Q: The target is NADPH:quinone oxidoreductase 2 from Algibacter lectus.

Target sequence: MCKILKYNINMKIAVTSANGKLGSTIVENLIELVGKEHVIGIARSPEKAKHLGIEIRKGDYNSREEFDAALQGIDVVMLLSGMDEPDKRIQQHRNVIDAAVSNGVKKIVYTSIVGDEKNTAFSL

Starting minibinder: DPLTEALIRAATRAAIGLPVELGKGVEVEIEFRTYPVPDDDDDDPRPLEIPIIRFKFFDDDDQ

A: All structures and outcomes here, whether gains, losses or ties, are computed rather than measured.

Q: Are the binder swaps A11L and I53L harmful or helpful to the complex?

A: Neither; the prediction is roughly neutral, so the starting design remains the running best. In the binder's helix, A11 grazes target M78 and V109, whereas leucine reaches target T111, which binder L7 gives up. On the second strand, L53 keeps isoleucine's contacts.

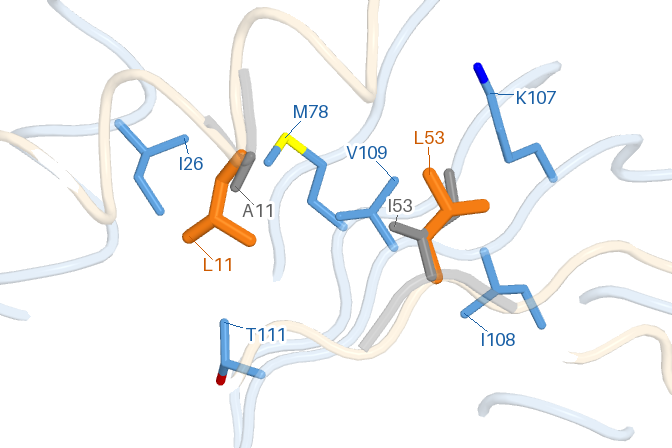
I53L and A11L near target M78, V109 and T111, with old side chains gray, new ones orange and target residues blue. The close-ups each come from a single predicted structure, whose polar contacts are dashed; some don't hold up in repeat predictions, and the text doesn't count them.

Q: Rate R54Y with F57Y: helps, hurts, or neutral?

A: Neutral, as modelled, and neither is kept. Strand position 54 adds target F122 to its contact with Y110. Loop position 57 trades a backbone hydrogen bond with target V114 for packing against I113, so gains and losses may cancel.

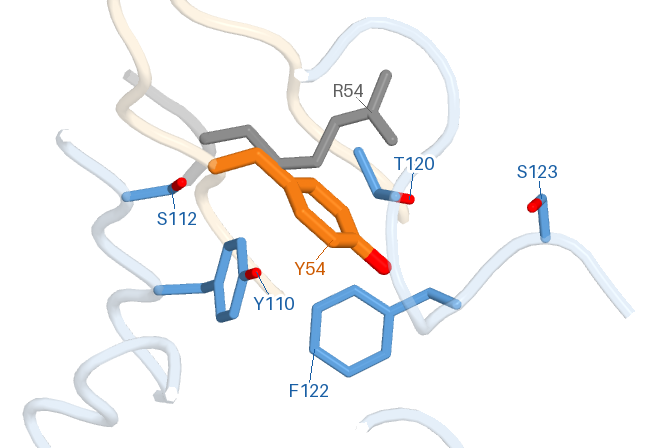
R54Y beside target Y110 and F122.

Q: How would L48F and R54E change the interaction?

A: They likely wouldn't change it, and both are dropped. On the second strand, F48 rests against target V101, which leucine only brushes, and E54 adds a hydrogen bond to target S112. These extra contacts bring no predicted benefit.

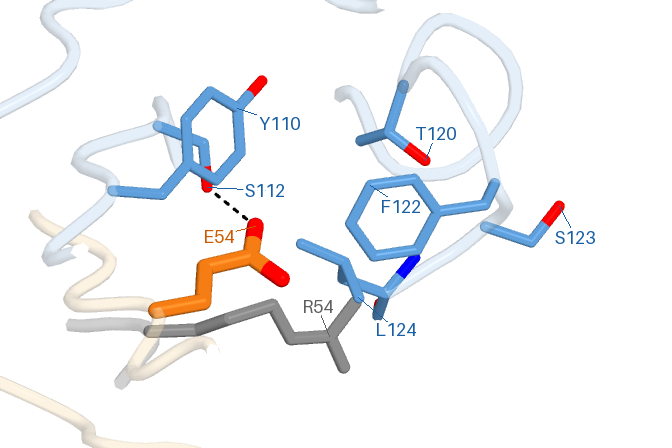
R54E beside target Y110 and S112.

Q: Do I8L, T12Q, L18V and F57Y reduce affinity?

A: Yes, they reduce predicted affinity and are discarded. Beforehand, binder I8 and T12 lie against the target helix spanning L22 to L30, and binder loop residue L18 touches target Y7. The variant cannot be placed reliably, so contacts don't reveal the cause.

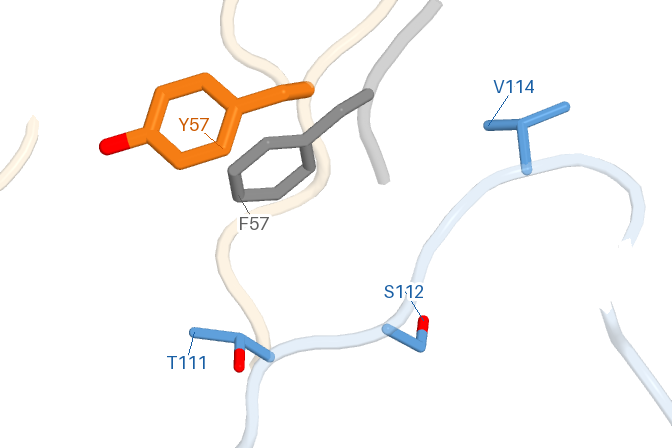
F57Y laid onto the earlier design's pose, near target T111, S112 and V114.

Q: Are I8T, T12N, D40P and P51I harmful or helpful?

A: Helpful, by prediction, giving a new running best with a shifted pose. In the helix, T8 loses target L22, while N12 keeps target L30 and adds a hydrogen bond to the backbone of I26. Loop position 40 has no steady contact either way.

Strand residue I51 pairs with target Y110 as well as I108, plausibly because isoleucine has the backbone NH that proline lacks. No single swap can take the credit.

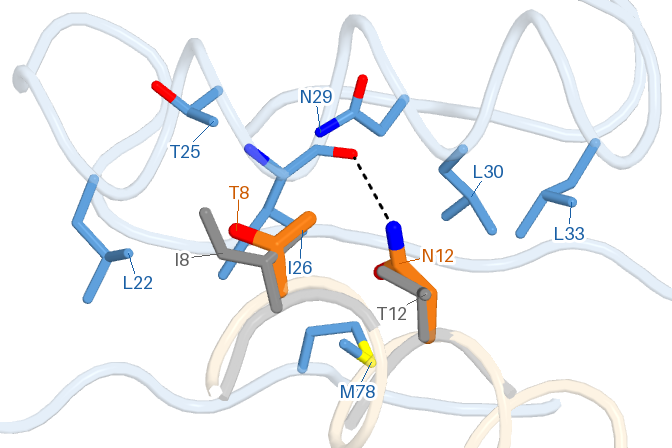
I8T and T12N beside target T25, I26, N29 and L30.

Q: Rate G17Q, V37T, L48W and I52W: helps, hurts, or neutral?

A: Hurts, in the model, so none stays. Loop residue Q17 finds target N29, but on the strands T37 loses target V101, W48 loses target K106 and K107, and W52 exchanges target F122 for E117. The binder shifts, perhaps to accommodate the bulky tryptophans.

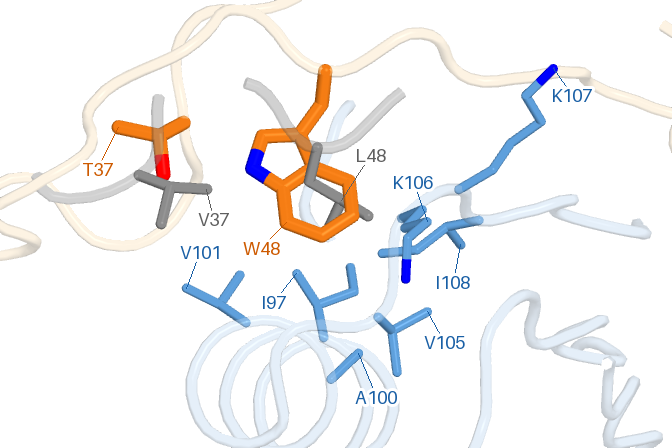
L48W and V37T near target V101, V105 and I108.

Q: How would L7A and I53L change the interaction?

A: They are expected to strengthen it, and both join the running best. Helix position 7 withdraws from target T111 and now only skims L22. L53 adds packing against target V109, and binder D1 gains a salt bridge with target K21. Since I53L also appears in the neutral first round, trimming position 7 may matter more, though the backgrounds differ.

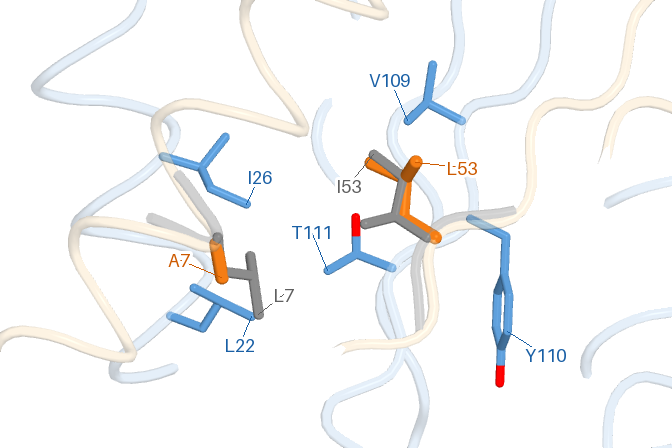
I53L and L7A near target L22, V109 and T111.

Q: Do A15E and L18I reduce affinity?

A: Yes, predicted affinity falls sharply, and both are rejected. Helix residue A15 sits against target M78, its backbone bonded to target K107, while binder L18 meets target Y7. The variant has no dependable pose, but forcing a charge against methionine is a plausible problem.

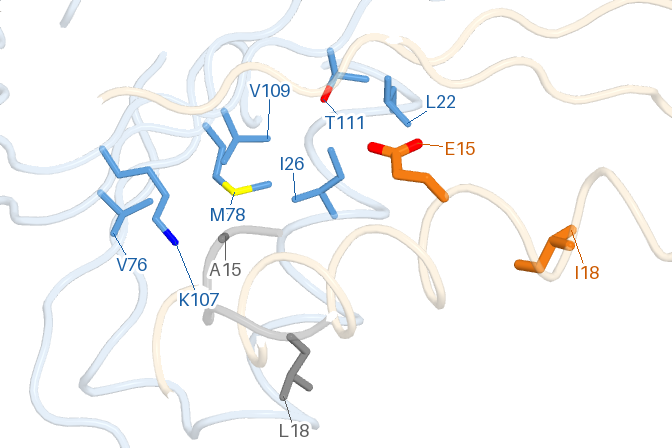
A15E and L18I laid onto the earlier design's pose, near target M78 and K107.

Q: Are A11G and G17A harmful or helpful?

A: Very harmful, as computed, so the running best stands. G11 loses alanine's light touch on target V109 and T111, A17 loses glycine's on target K107, and the binder shifts. Glycine may loosen the helix, or alanine may strain the loop.

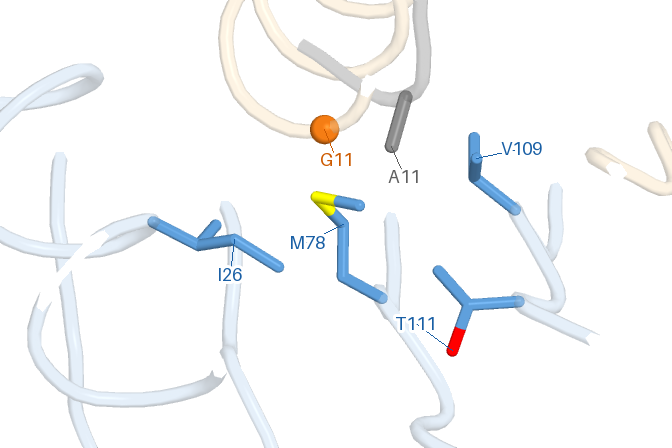
A11G near target I26, M78, V109 and T111.

Q: Rate A15L with F57E: helps, hurts, or neutral?

A: Hurts, by prediction, and neither is kept. L15 leaves target M78 and K107 for L22 as the pose moves, suggesting that leucine doesn't fit alanine's space. E57 loses a faint contact with target I113.

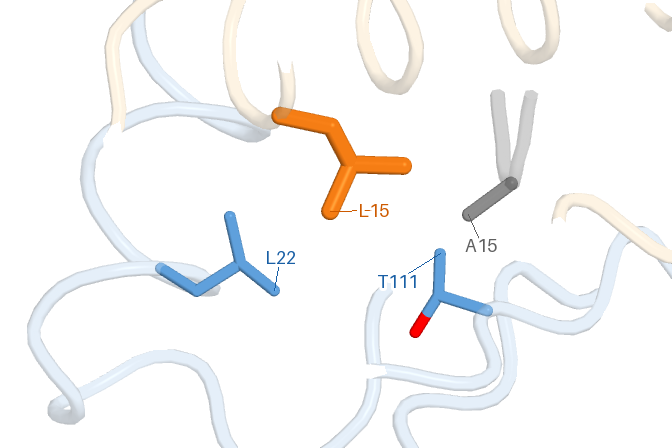
A15L near target L22 and T111, with the old binder laid onto the new pose.

Q: How would A11S and Y35I change the interaction?

A: They would strengthen it greatly, the model says, making a new running best. Where alanine only brushes target T111, serine's small hydroxyl forms a hydrogen bond. On the first strand, I35 finds nonpolar target L124, whereas tyrosine has no steady partner. Binder R46 also gains hydrogen bonds to the target backbone at V101 and V105. Either swap, or both, could be responsible.

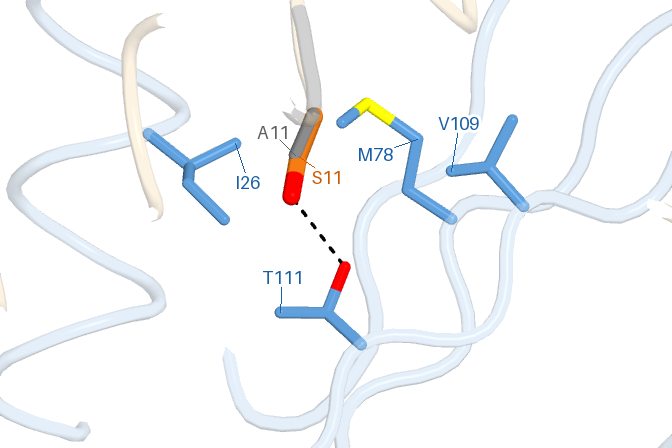
A11S near target M78, V109 and T111.

Q: Do A7L and N12T reduce affinity?

A: Yes, these reversions reduce modelled affinity and are dropped. L7 presses against target L22 and I113, which alanine only skims. T12 still bonds to target N29 but not to the backbone of I26, and binder S11 loses its bond to target T111. Added packing apparently doesn't repay those polar losses.

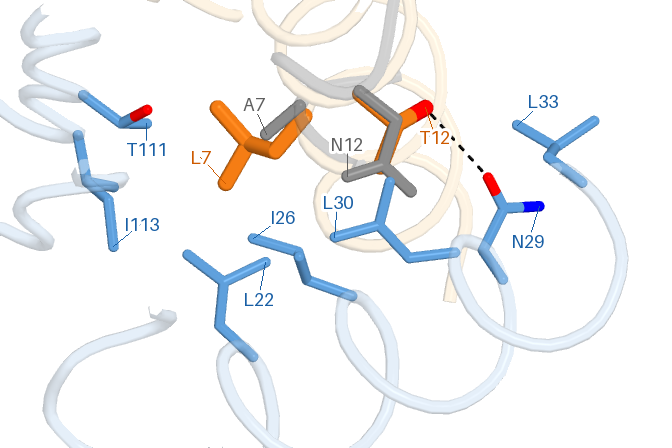
N12T and A7L near target L22, I26, N29 and I113.

Q: Are I16L and F55L harmful or helpful?

A: Neither; they are predicted to be roughly neutral and aren't carried forward. Helix position 16 adds target L33 and V34 to Y7. Strand position 55 loses packing against target T111 and I113 but gains a backbone bond with V114, possibly an even trade.

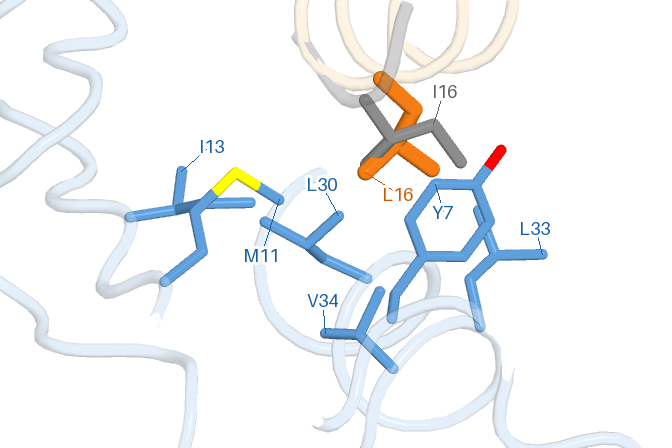
I16L near target Y7, L33 and V34.

Q: Rate P2R with A15L: helps, hurts, or neutral?

A: Hurts badly, as modelled, so neither stays. At the helix's start, R2 reaches target K6 and Y7, where proline has no stable contact. L15 again leaves target M78 for L22, and in the shifted pose binder D1 pairs with target K107 instead of K21.

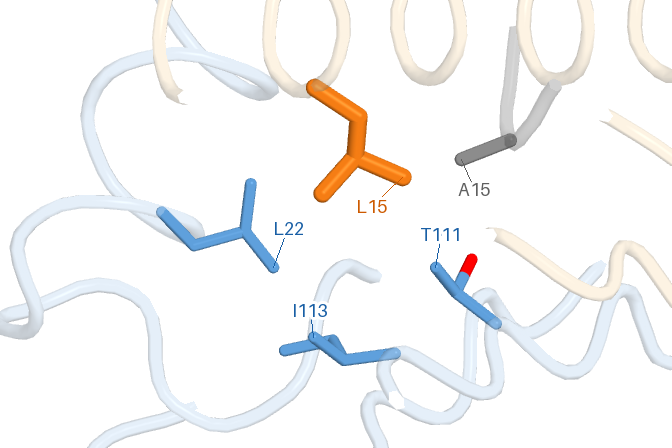
A15L near target L22, T111 and I113, with the old binder laid onto the new pose.

Q: How would A15L and F55L change the interaction?

A: They are predicted to weaken it greatly and are discarded. The binder shifts, with L15 moving from target M78 to L22 and T111, and L55 losing the ring's packing. F55L is tolerated alongside I16L, so suspicion falls on bulk at position 15.

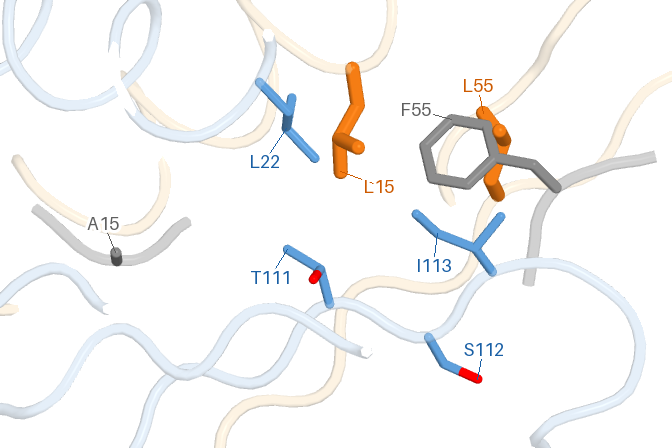
A15L and F55L near target L22, T111 and S112, with the old binder laid onto the new pose.

Q: Do P38T, E49Q, I52M and F55W reduce affinity?

A: Yes, computed affinity drops steeply, and the running best holds. Binder P38 is a loop residue grazing target V101; the other three belong to the strand that pairs with the target's. Disturbing that strand could be costly, but no trustworthy pose emerges to show it.

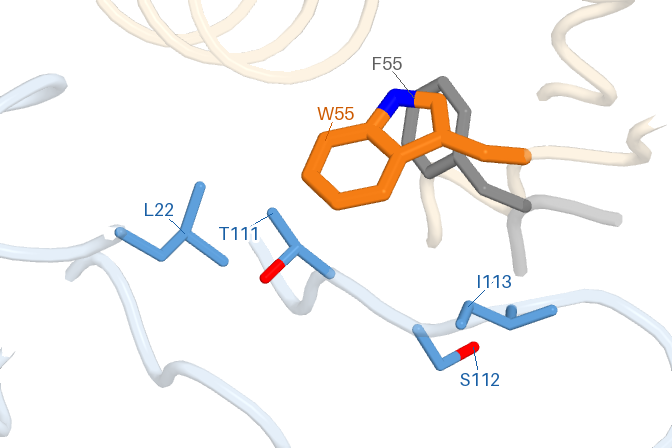
F55W near target L22, T111, S112 and I113.

Q: Are A7L and R46M harmful or helpful?

A: Very harmful, by prediction, and both are dropped. Strand residue R46 bonds to the target backbone at V101 and V105; methionine's side chain cannot donate such bonds and finds no steady partner. L7 again meets target L22 and I113 and may share the blame.

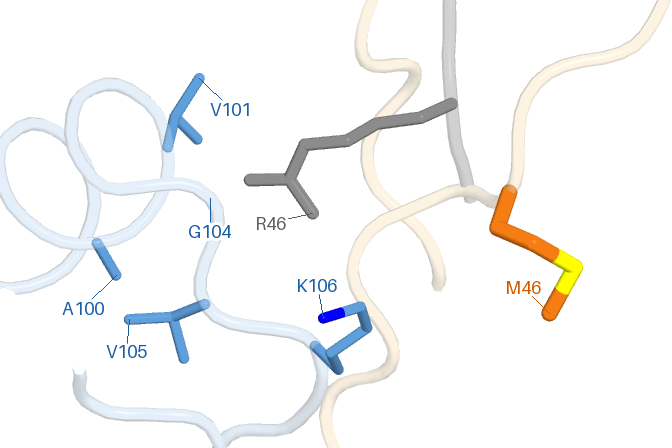
R46M near target V101, G104 and V105.

Q: Rate S11Y with P40N: helps, hurts, or neutral?

A: Hurts greatly, in the model, so neither is kept. Y11 replaces serine's bond to target T111 with broad packing, including target I26, M78 and L80, and bonds to the target backbone at L79 and V109. N40 loses proline's glancing contacts, and binder D1 loses its salt bridge. The ring may crowd the helix, but its many contacts don't explain the result.

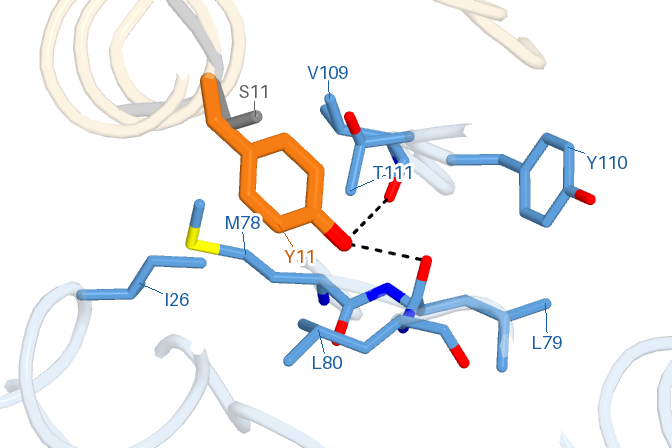
S11Y among target I26, M78, L79, L80, V109 and T111.

Q: Which design is best overall?

A: The one carrying L7A, I8T, A11S, T12N, Y35I, D40P, P51I and I53L. It is predicted to be far better than the start, with a confidently modelled interface.

Final sequence: DPLTEAATRASNRAAIGLPVELGKGVEVEIEFRTIPVPDPDDDDPRPLEIIILRFKFFDDDDQ

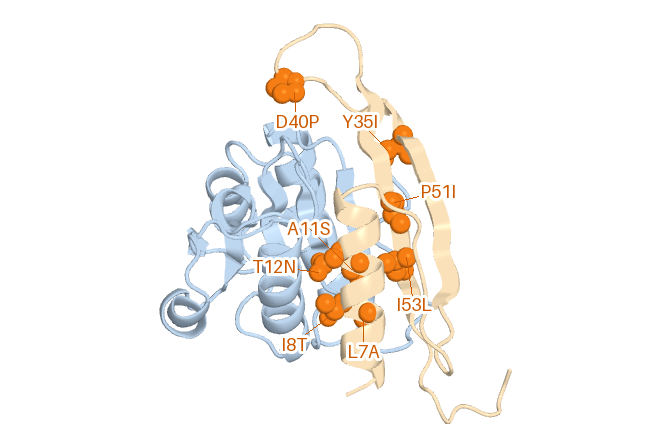
The final complex, with the target pale blue, the binder pale orange and side chains that differ from the start as orange spheres.

Q: What does this target want from a binder?

A: The predictions favor a strand whose backbone, at binder positions 49, 51, 53 and 55, pairs with target K106 through S112, with isoleucine rather than proline at 51. Hydrophobic binder residues I35, I50, I52 and F55 cover target L124, F122, Y110 and I113, while binder R46 donates hydrogen bonds to the target backbone.

On the binder's helix, they favor compact side chains: alanine at 7 and 15, threonine at 8, serine at 11 to bond with target T111, and asparagine at 12 to bond with target I26 and N29.

They disfavor leucine or glutamate at binder position 15, glycine or tyrosine at 11, methionine at 46 and a return to leucine at 7. Because the swaps come in groups, these preferences are inferences, and more contacts alone don't ensure stronger predicted binding.